Interviewer: The antibody Fv covers an acidic patch of the glycine cleavage H-protein from Ignavigranum ruoffiae. The sequences are numbered sequentially along each chain, with HC for heavy and LC for light.

Target: MKKDKELLYKLIEGKLNRVYLHPDTLAEIGEVEYINLHAAGPVEAGQVVANIEAEKAAIEIPIEKTGAIVKTNASVEAMPQILSLNKADENWLFEFEEA

Starting design: VH: QVQLVQSGAEVKKPGSSVKVSCKASGGTFSNFVIIWVRQAPGQGLEWMGRINLFFDKTNYAQKFQGRVTITADKSTTTAYMELSSLRSEDTAVYYCARRVAPGTRIALADWGQGTLVTVSS VL: DIQMTQSPSTLSASVGDRVTITCRASQSISSYLAWYQQKPGKAPKLLIYKASNLQSGVPSRFSGSGSGTEFTLTISSLQPDDFATYYCQQLKVTPLTFGQGTKLEIK

Backbone model:
Amino acid sequence: MKKDKELLYKLIEGKLNRVYLHPDTLAEIGEVEYINLHAAGPVEAGQVVANIEAEKAAIEIPIEKTGAIVKTNASVEAMPQILSLNKADENWLFEFEEA
Amino acid sequence: QVQLVQSGAEVKKPGSSVKVSCKASGGTFSNFVIIWVRQAPGQGLEWMGRINLFFDKTNYAQKFQGRVTITADKSTTTAYMELSSLRSEDTAVYYCARRVAPGTRIALADWGQGTLVTVSS
Amino acid sequence: DIQMTQSPSTLSASVGDRVTITCRASQSISSYLAWYQQKPGKAPKLLIYKASNLQSGVPSRFSGSGSGTEFTLTISSLQPDDFATYYCQQLKVTPLTFGQGTKLEIK
């Protein structure tokens, strides 16, 4: 079984993207109960950058692109219910620059 | 530190319903995820469903969808599992268990003592 | 549903033996696997969580390994208290299915 994409990238400035949990993935796994995000710093394609425990499944999300995590959203780790809100200013996972 | 105490054994007729209780002590009940598992005599463990008390959400195994209802009463720190339209194949010990969270520590560390439900004519 | 298959179904062994029990998943479950011990008339007892982590209070002769689809539980030197039935459980996706069990008997 293959997954298309679990992350959605939105360019905000220059090379900086905000990265979101893909809405299709969120619909499949249900309400997020816990999320742990990789710390800021360099990452390689295929490296796990998020661990999610949700209503229907637990998943590990690999980053699709080599680059650097510039900032993580500590608010979603503290309050995973933010991920279920359709508020792009709040429900992002991290900010990322592709190498 | 969390203890789960279940209601006593029951004998039921086919076609009836049973409601098993699971009383929790210790911890913060409103943050629990309670899972229900059954075990037919001489057989293995079968996952039935769960309730997440923080989100008030339930999930059921497809096999039991439509016959099982999992609920909880936060004021009495008690979870319930009700199974309807009982058949002889539903004879089993029914367990409640608490998922240990958060993080990557998904597992069932706290178990009730089990409730034998016997379905016979 | 993810099917969990244990082998062997029954294992005869003597005190002091090293034993290994295998659990296979029908698809990858990463490391979301737990091992339980169950004695007759008792609730299951958690031994190993997330494939390889020993639960508090469980003797160090128990260990777990594996990821993806193949997992093992090892008891390095059997004690009399270890004769029981052992179950694996996947915790990656609901329903959170169990293996059929491995009964460990005294030889």

What does that surface offer?

Designer: Two strands joined by a loop run from target Asn51 to Glu60, beside Glu31 to Tyr34 and helical Gln81. The HC meets mainly Glu33, Glu53 and Glu55, while the LC follows Lys56 to Glu60. All structures and binding effects here are computed from models, not measured.

Interviewer: Evaluate HC K57V/R99S with LC L91K: better, worse or equivalent?

Designer: Far worse, by prediction. HC Lys57 rests against target Glu31 and Glu55, HC Arg99 forms a salt bridge with Glu33, and LC Leu91 grazes Ala58. The variant has no reliable pose. Removing two positive charges beside glutamates may hurt, but no substitution is isolated.

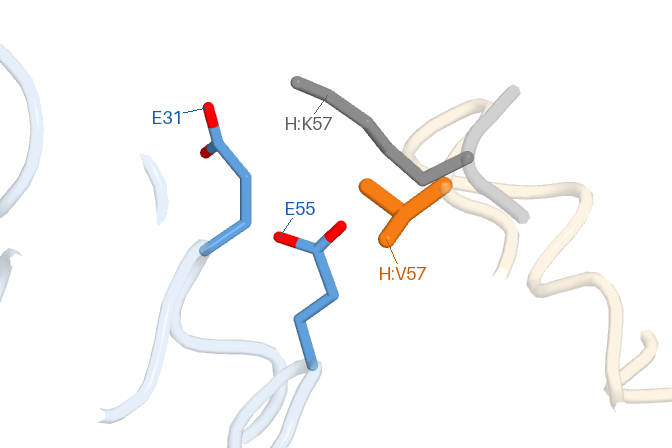
HC K57V overlaid on the earlier pose near Glu31 and Glu55, with the old side chain gray, the new one orange and target residues blue. Throughout, dashed lines are the polar contacts of just the one model drawn; a bond that most other predictions lack is treated as absent in the text.

Interviewer: Is HC F54I/K57T/G103I a poorer binder than the working design?

Designer: Yes, it is predicted to be much poorer. Besides the Lys57 contacts, HC Phe54 brushes target Gln81, and HC Gly103 brushes Tyr34 and Glu53. No dependable pose replaces these. Isoleucine might crowd the glycine's space, though any of the three could be responsible.

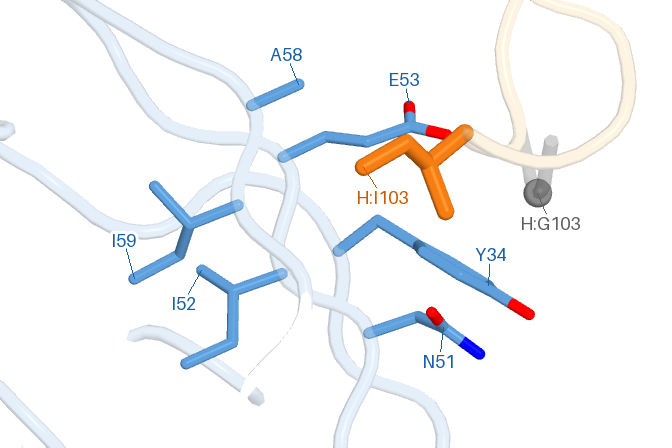
HC G103I overlaid on the earlier pose near target Tyr34 and Glu53.

Interviewer: For HC G103I/T104I with LC Y32M, which way does binding move?

Designer: Steeply downward in the model. HC Thr104 only skims target Glu53, but LC Tyr32 lies against Ala58 and Glu60. With that ring gone and two isoleucines added to CDR-H3, the placement becomes uncertain.

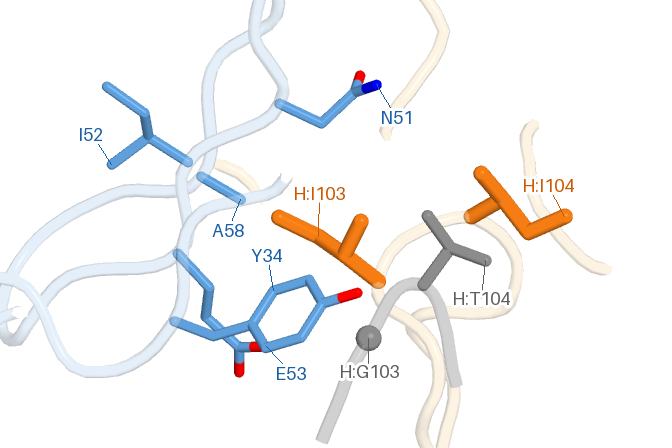
HC G103I/T104I near target Tyr34, Asn51 and Glu53.

Interviewer: Would LC S30Q tighten or loosen the grip?

Designer: Tighten it, the prediction says. In CDR-L1, Ser30 hydrogen-bonds to target Glu60. The longer glutamine bonds to that residue's backbone and packs against it, while LC Ser31 gains its own bond to Glu60. This fuller engagement probably explains the gain, and the variant becomes the working design.

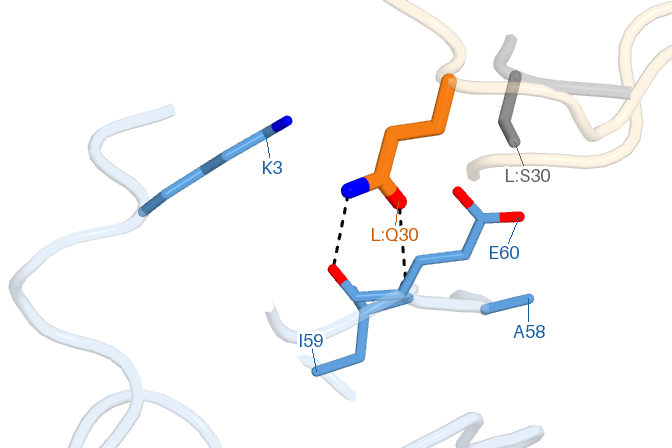
LC S30Q near target Ile59 and Glu60.

Interviewer: How does HC N52Q compare?

Designer: Its predicted binding is worse. Asn52 in CDR-H2 hydrogen-bonds to target Glu33, whereas glutamine merely grazes Glu33, Ala54 and Glu55. The amide is the same, so the extra carbon probably carries it out of position.

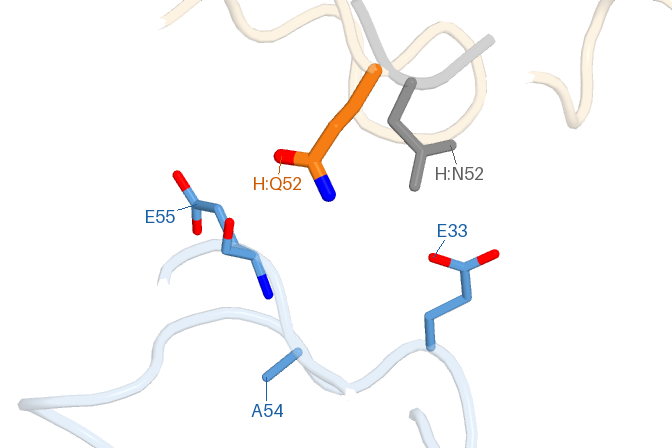
HC N52Q near target Glu33, Ala54 and Glu55.

Interviewer: Is HC N52Q/P102R/R105S a poorer binder?

Designer: Yes, far poorer as modelled, with no trustworthy pose. HC Pro102 lightly touches target Tyr34, and HC Arg105 has no consistent contact. N52Q alone keeps a pose, so the CDR-H3 substitutions probably add to the damage.

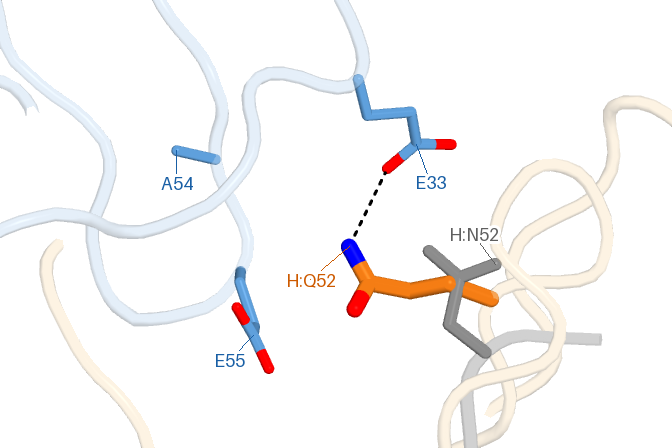
HC N52Q near target Glu33, Ala54 and Glu55.

Interviewer: Which direction does LC Y32N take?

Designer: Predicted binding falls sharply. In the working design, Tyr32 covers target Ala58, Ile59 and Glu60 and hydrogen-bonds to the backbone of the latter two. Asparagine hardly reaches Ala58 and Glu60. Packing also disappears between HC Arg50 and Glu55, and between LC Thr94 and Lys56, suggesting that the broad ring steadies the wider interface.

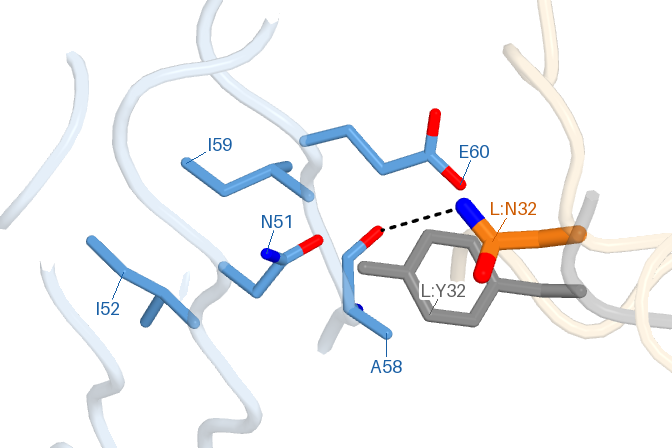
LC Y32N near target Ala58, Ile59 and Glu60.

Interviewer: Would HC G103I with LC Q30S/L91A tighten or loosen the grip?

Designer: Loosen it greatly, by prediction, leaving no credible pose. It gives up the glutamine that holds target Glu60 and shrinks the leucine beside Ala58. G103I now appears in three variants that lose the pose, which is suggestive, but it never appears alone.

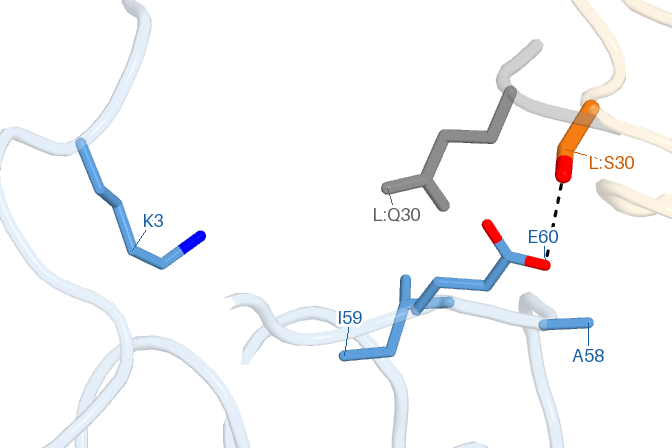
LC Q30S near target Ile59 and Glu60.

Interviewer: Evaluate HC F54I with LC Q30S/K92Q.

Designer: A much worse binder is expected, again without a settled pose. LC Lys92 in CDR-L3 pairs backbone to backbone with target Ala58. Glutamine could in principle do that too, and the starting design docks with Ser30, so the old contacts don't fully explain this result.

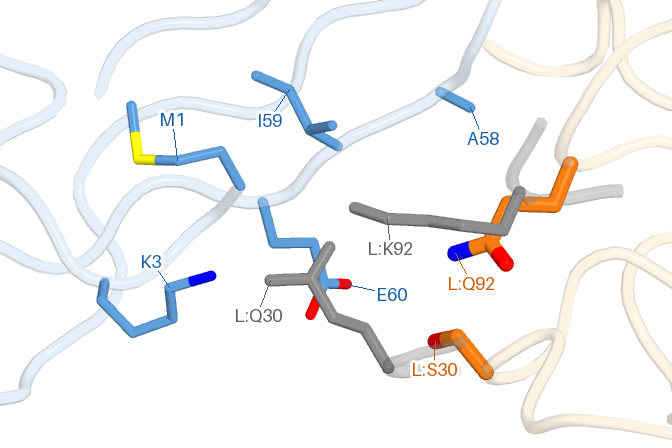
LC Q30S/K92Q near target Ala58, Ile59 and Glu60.

Interviewer: Is HC P102E a poorer binder?

Designer: Yes, computed to be far poorer. Proline's light contact with target Tyr34 gives way to an unresolved placement. Glutamate may be repelled by this acidic surface, and it also removes proline's restraint on the loop.

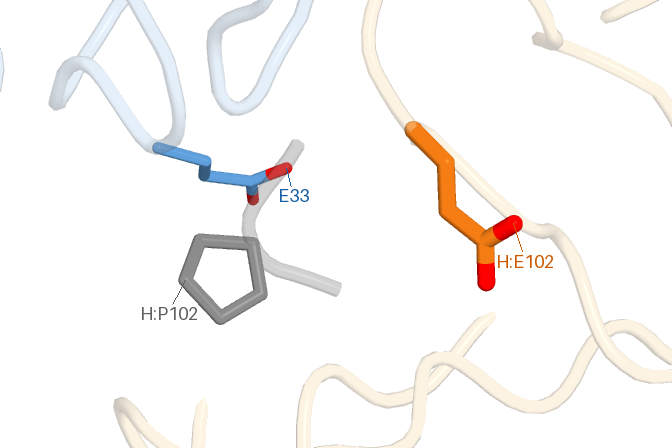
HC P102E overlaid on the earlier pose near target Glu33.

Interviewer: For HC T104R with LC K50F/T94S, which way does binding go?

Designer: Far downward in the prediction. LC Lys50 in CDR-L2 forms a salt bridge with target Glu60; phenylalanine only packs there, and LC Ser31 loses its bond to Glu60. LC Ser94 keeps the backbone bond to Lys56 but lacks threonine's packing. HC Arg104 skims Asn51 instead of Glu53. The lost charge pair is a plausible cause among several.

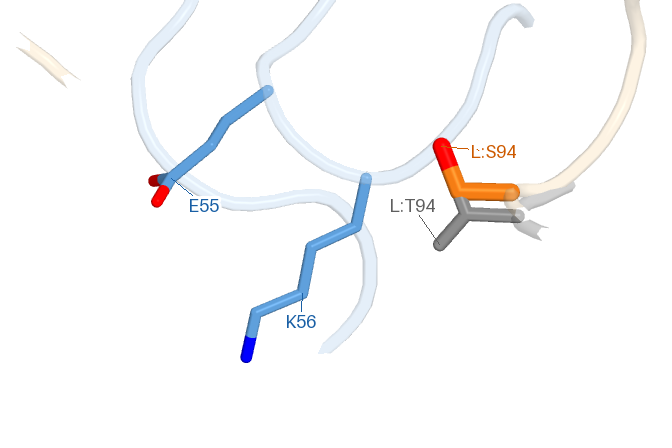
LC T94S near target Glu55 and Lys56.

Interviewer: Would HC P102K/I106V with LC S31N tighten or loosen the grip?

Designer: The model expects it to loosen. Yet HC Lys102 still brushes target Tyr34, HC Val106 still packs against Glu53, and LC Asn31 still bonds to Glu60. These contacts don't explain the drop.

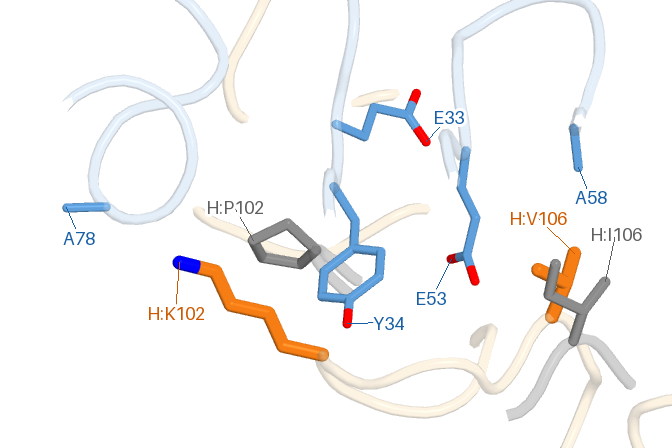
HC P102K/I106V near target Glu33, Tyr34 and Glu53.

Interviewer: How about HC P102S: better, worse or equivalent?

Designer: Predicted to be far worse. The touch on target Tyr34 goes, along with any convincing pose. Serine is neutral, so repulsion cannot be the whole story here. Proline probably helps shape CDR-H3, although the lysine variant shows that a pose is possible without it.

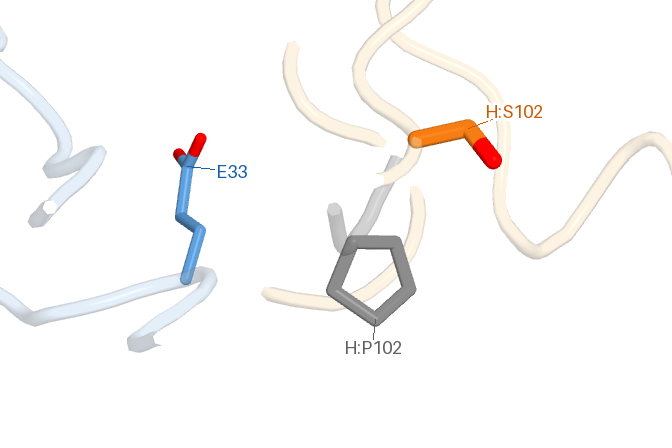
HC P102S overlaid on the earlier pose near target Glu33.

Interviewer: Is HC R50Y a poorer binder?

Designer: Yes, by prediction. Arg50 in CDR-H2 forms a salt bridge with target Glu33, packs against Glu55 and bonds to its backbone. Tyrosine keeps only that backbone bond. HC Phe55 gains packing on Val32, but LC Tyr32 loses its bond to the Glu60 backbone. A neutral ring seems a poor substitute for charge here.

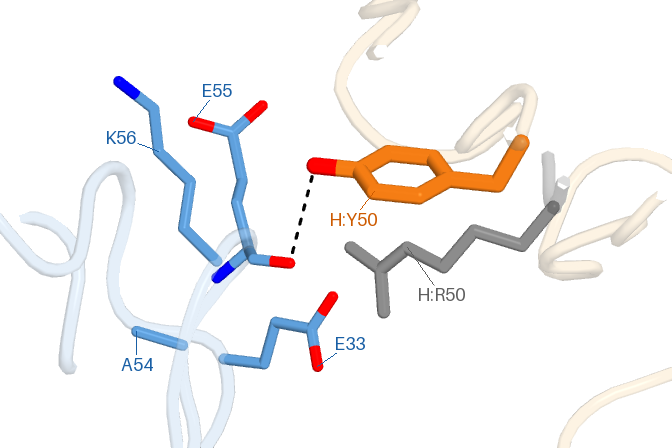
HC R50Y near target Glu33 and Glu55.

Interviewer: For HC F54Y with LC S31R/Y32F, what is the direction?

Designer: Upward: predicted binding improves, and this becomes the working design. LC Phe32 keeps the packing across target Ala58 to Glu60 without tyrosine's hydrogen bonds. LC Arg31 only grazes Glu60, where serine had a bond, and HC Tyr54 loses the faint Gln81 contact. Those contacts don't account for the gain. Added positive charge may help, but no single substitution can take the credit.

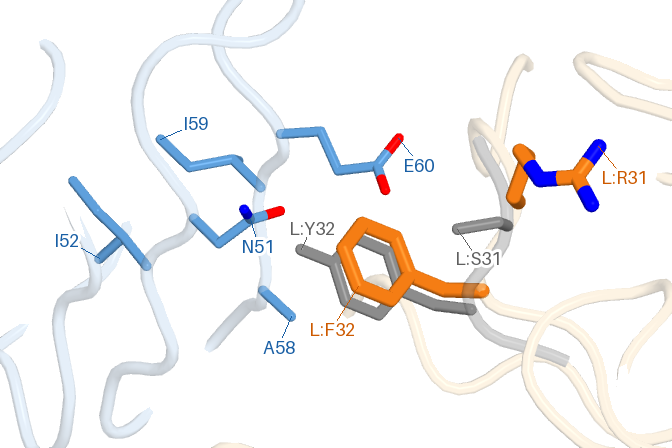
LC S31R/Y32F near target Ala58, Ile59 and Glu60.

Interviewer: Would LC Q30L tighten or loosen the grip?

Designer: Loosen it severely, as computed, with no reliable pose. Leucine has similar bulk but lacks an amide to bond with the backbone of target Glu60, so polarity probably matters alongside reach.

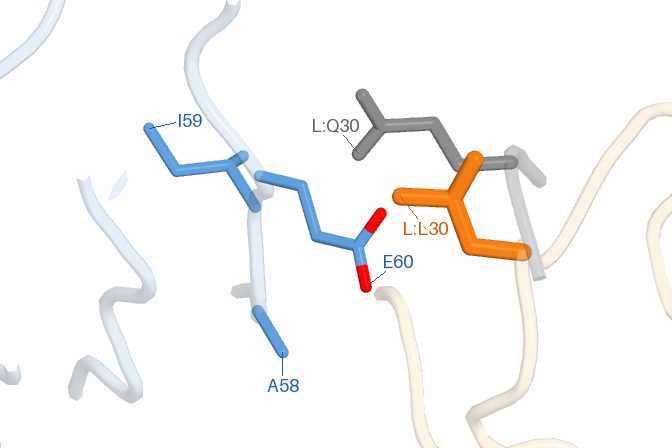
LC Q30L near target Ile59 and Glu60.

Interviewer: Which design comes out best overall?

Designer: The one carrying HC F54Y and LC S30Q/S31R/Y32F. It is predicted to bind far better than the start, with moderate confidence in its interface.

Final design: VH: QVQLVQSGAEVKKPGSSVKVSCKASGGTFSNFVIIWVRQAPGQGLEWMGRINLYFDKTNYAQKFQGRVTITADKSTTTAYMELSSLRSEDTAVYYCARRVAPGTRIALADWGQGTLVTVSS VL: DIQMTQSPSTLSASVGDRVTITCRASQSIQRFLAWYQQKPGKAPKLLIYKASNLQSGVPSRFSGSGSGTEFTLTISSLQPDDFATYYCQQLKVTPLTFGQGTKLEIK

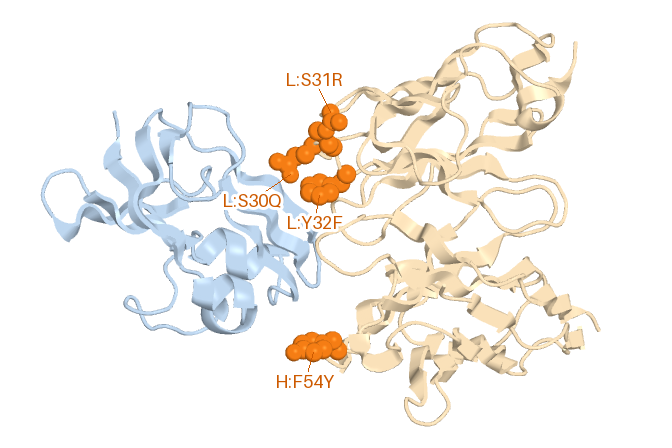
The final complex, with the target pale blue, the binder pale orange and side chains that differ from the start as orange spheres.

Interviewer: What does this target want from a binder?

Designer: The predictions favor positive charges facing its glutamates. In the final model, HC Arg50 pairs with Glu33, HC Lys57 with Glu31, HC Arg99 with Glu53, and LC Lys50 with Glu60. They also favor amides of suitable length: the shorter HC Asn52 for Glu33 and the longer LC Gln30 for Glu60.

An aromatic ring at LC 32 covers target Ala58 to Glu60, and its hydroxyl appears dispensable. LC Lys92 and Thr94 supply backbone bonds to Ala58 and Lys56, while HC Phe55 and Ile106 add packing.

The models argue against neutralizing HC Arg50, lengthening HC Asn52, putting leucine at LC 30, trading the LC 32 ring for a small polar group, or replacing HC Pro102. Less certainly, they discourage bulk at HC Gly103.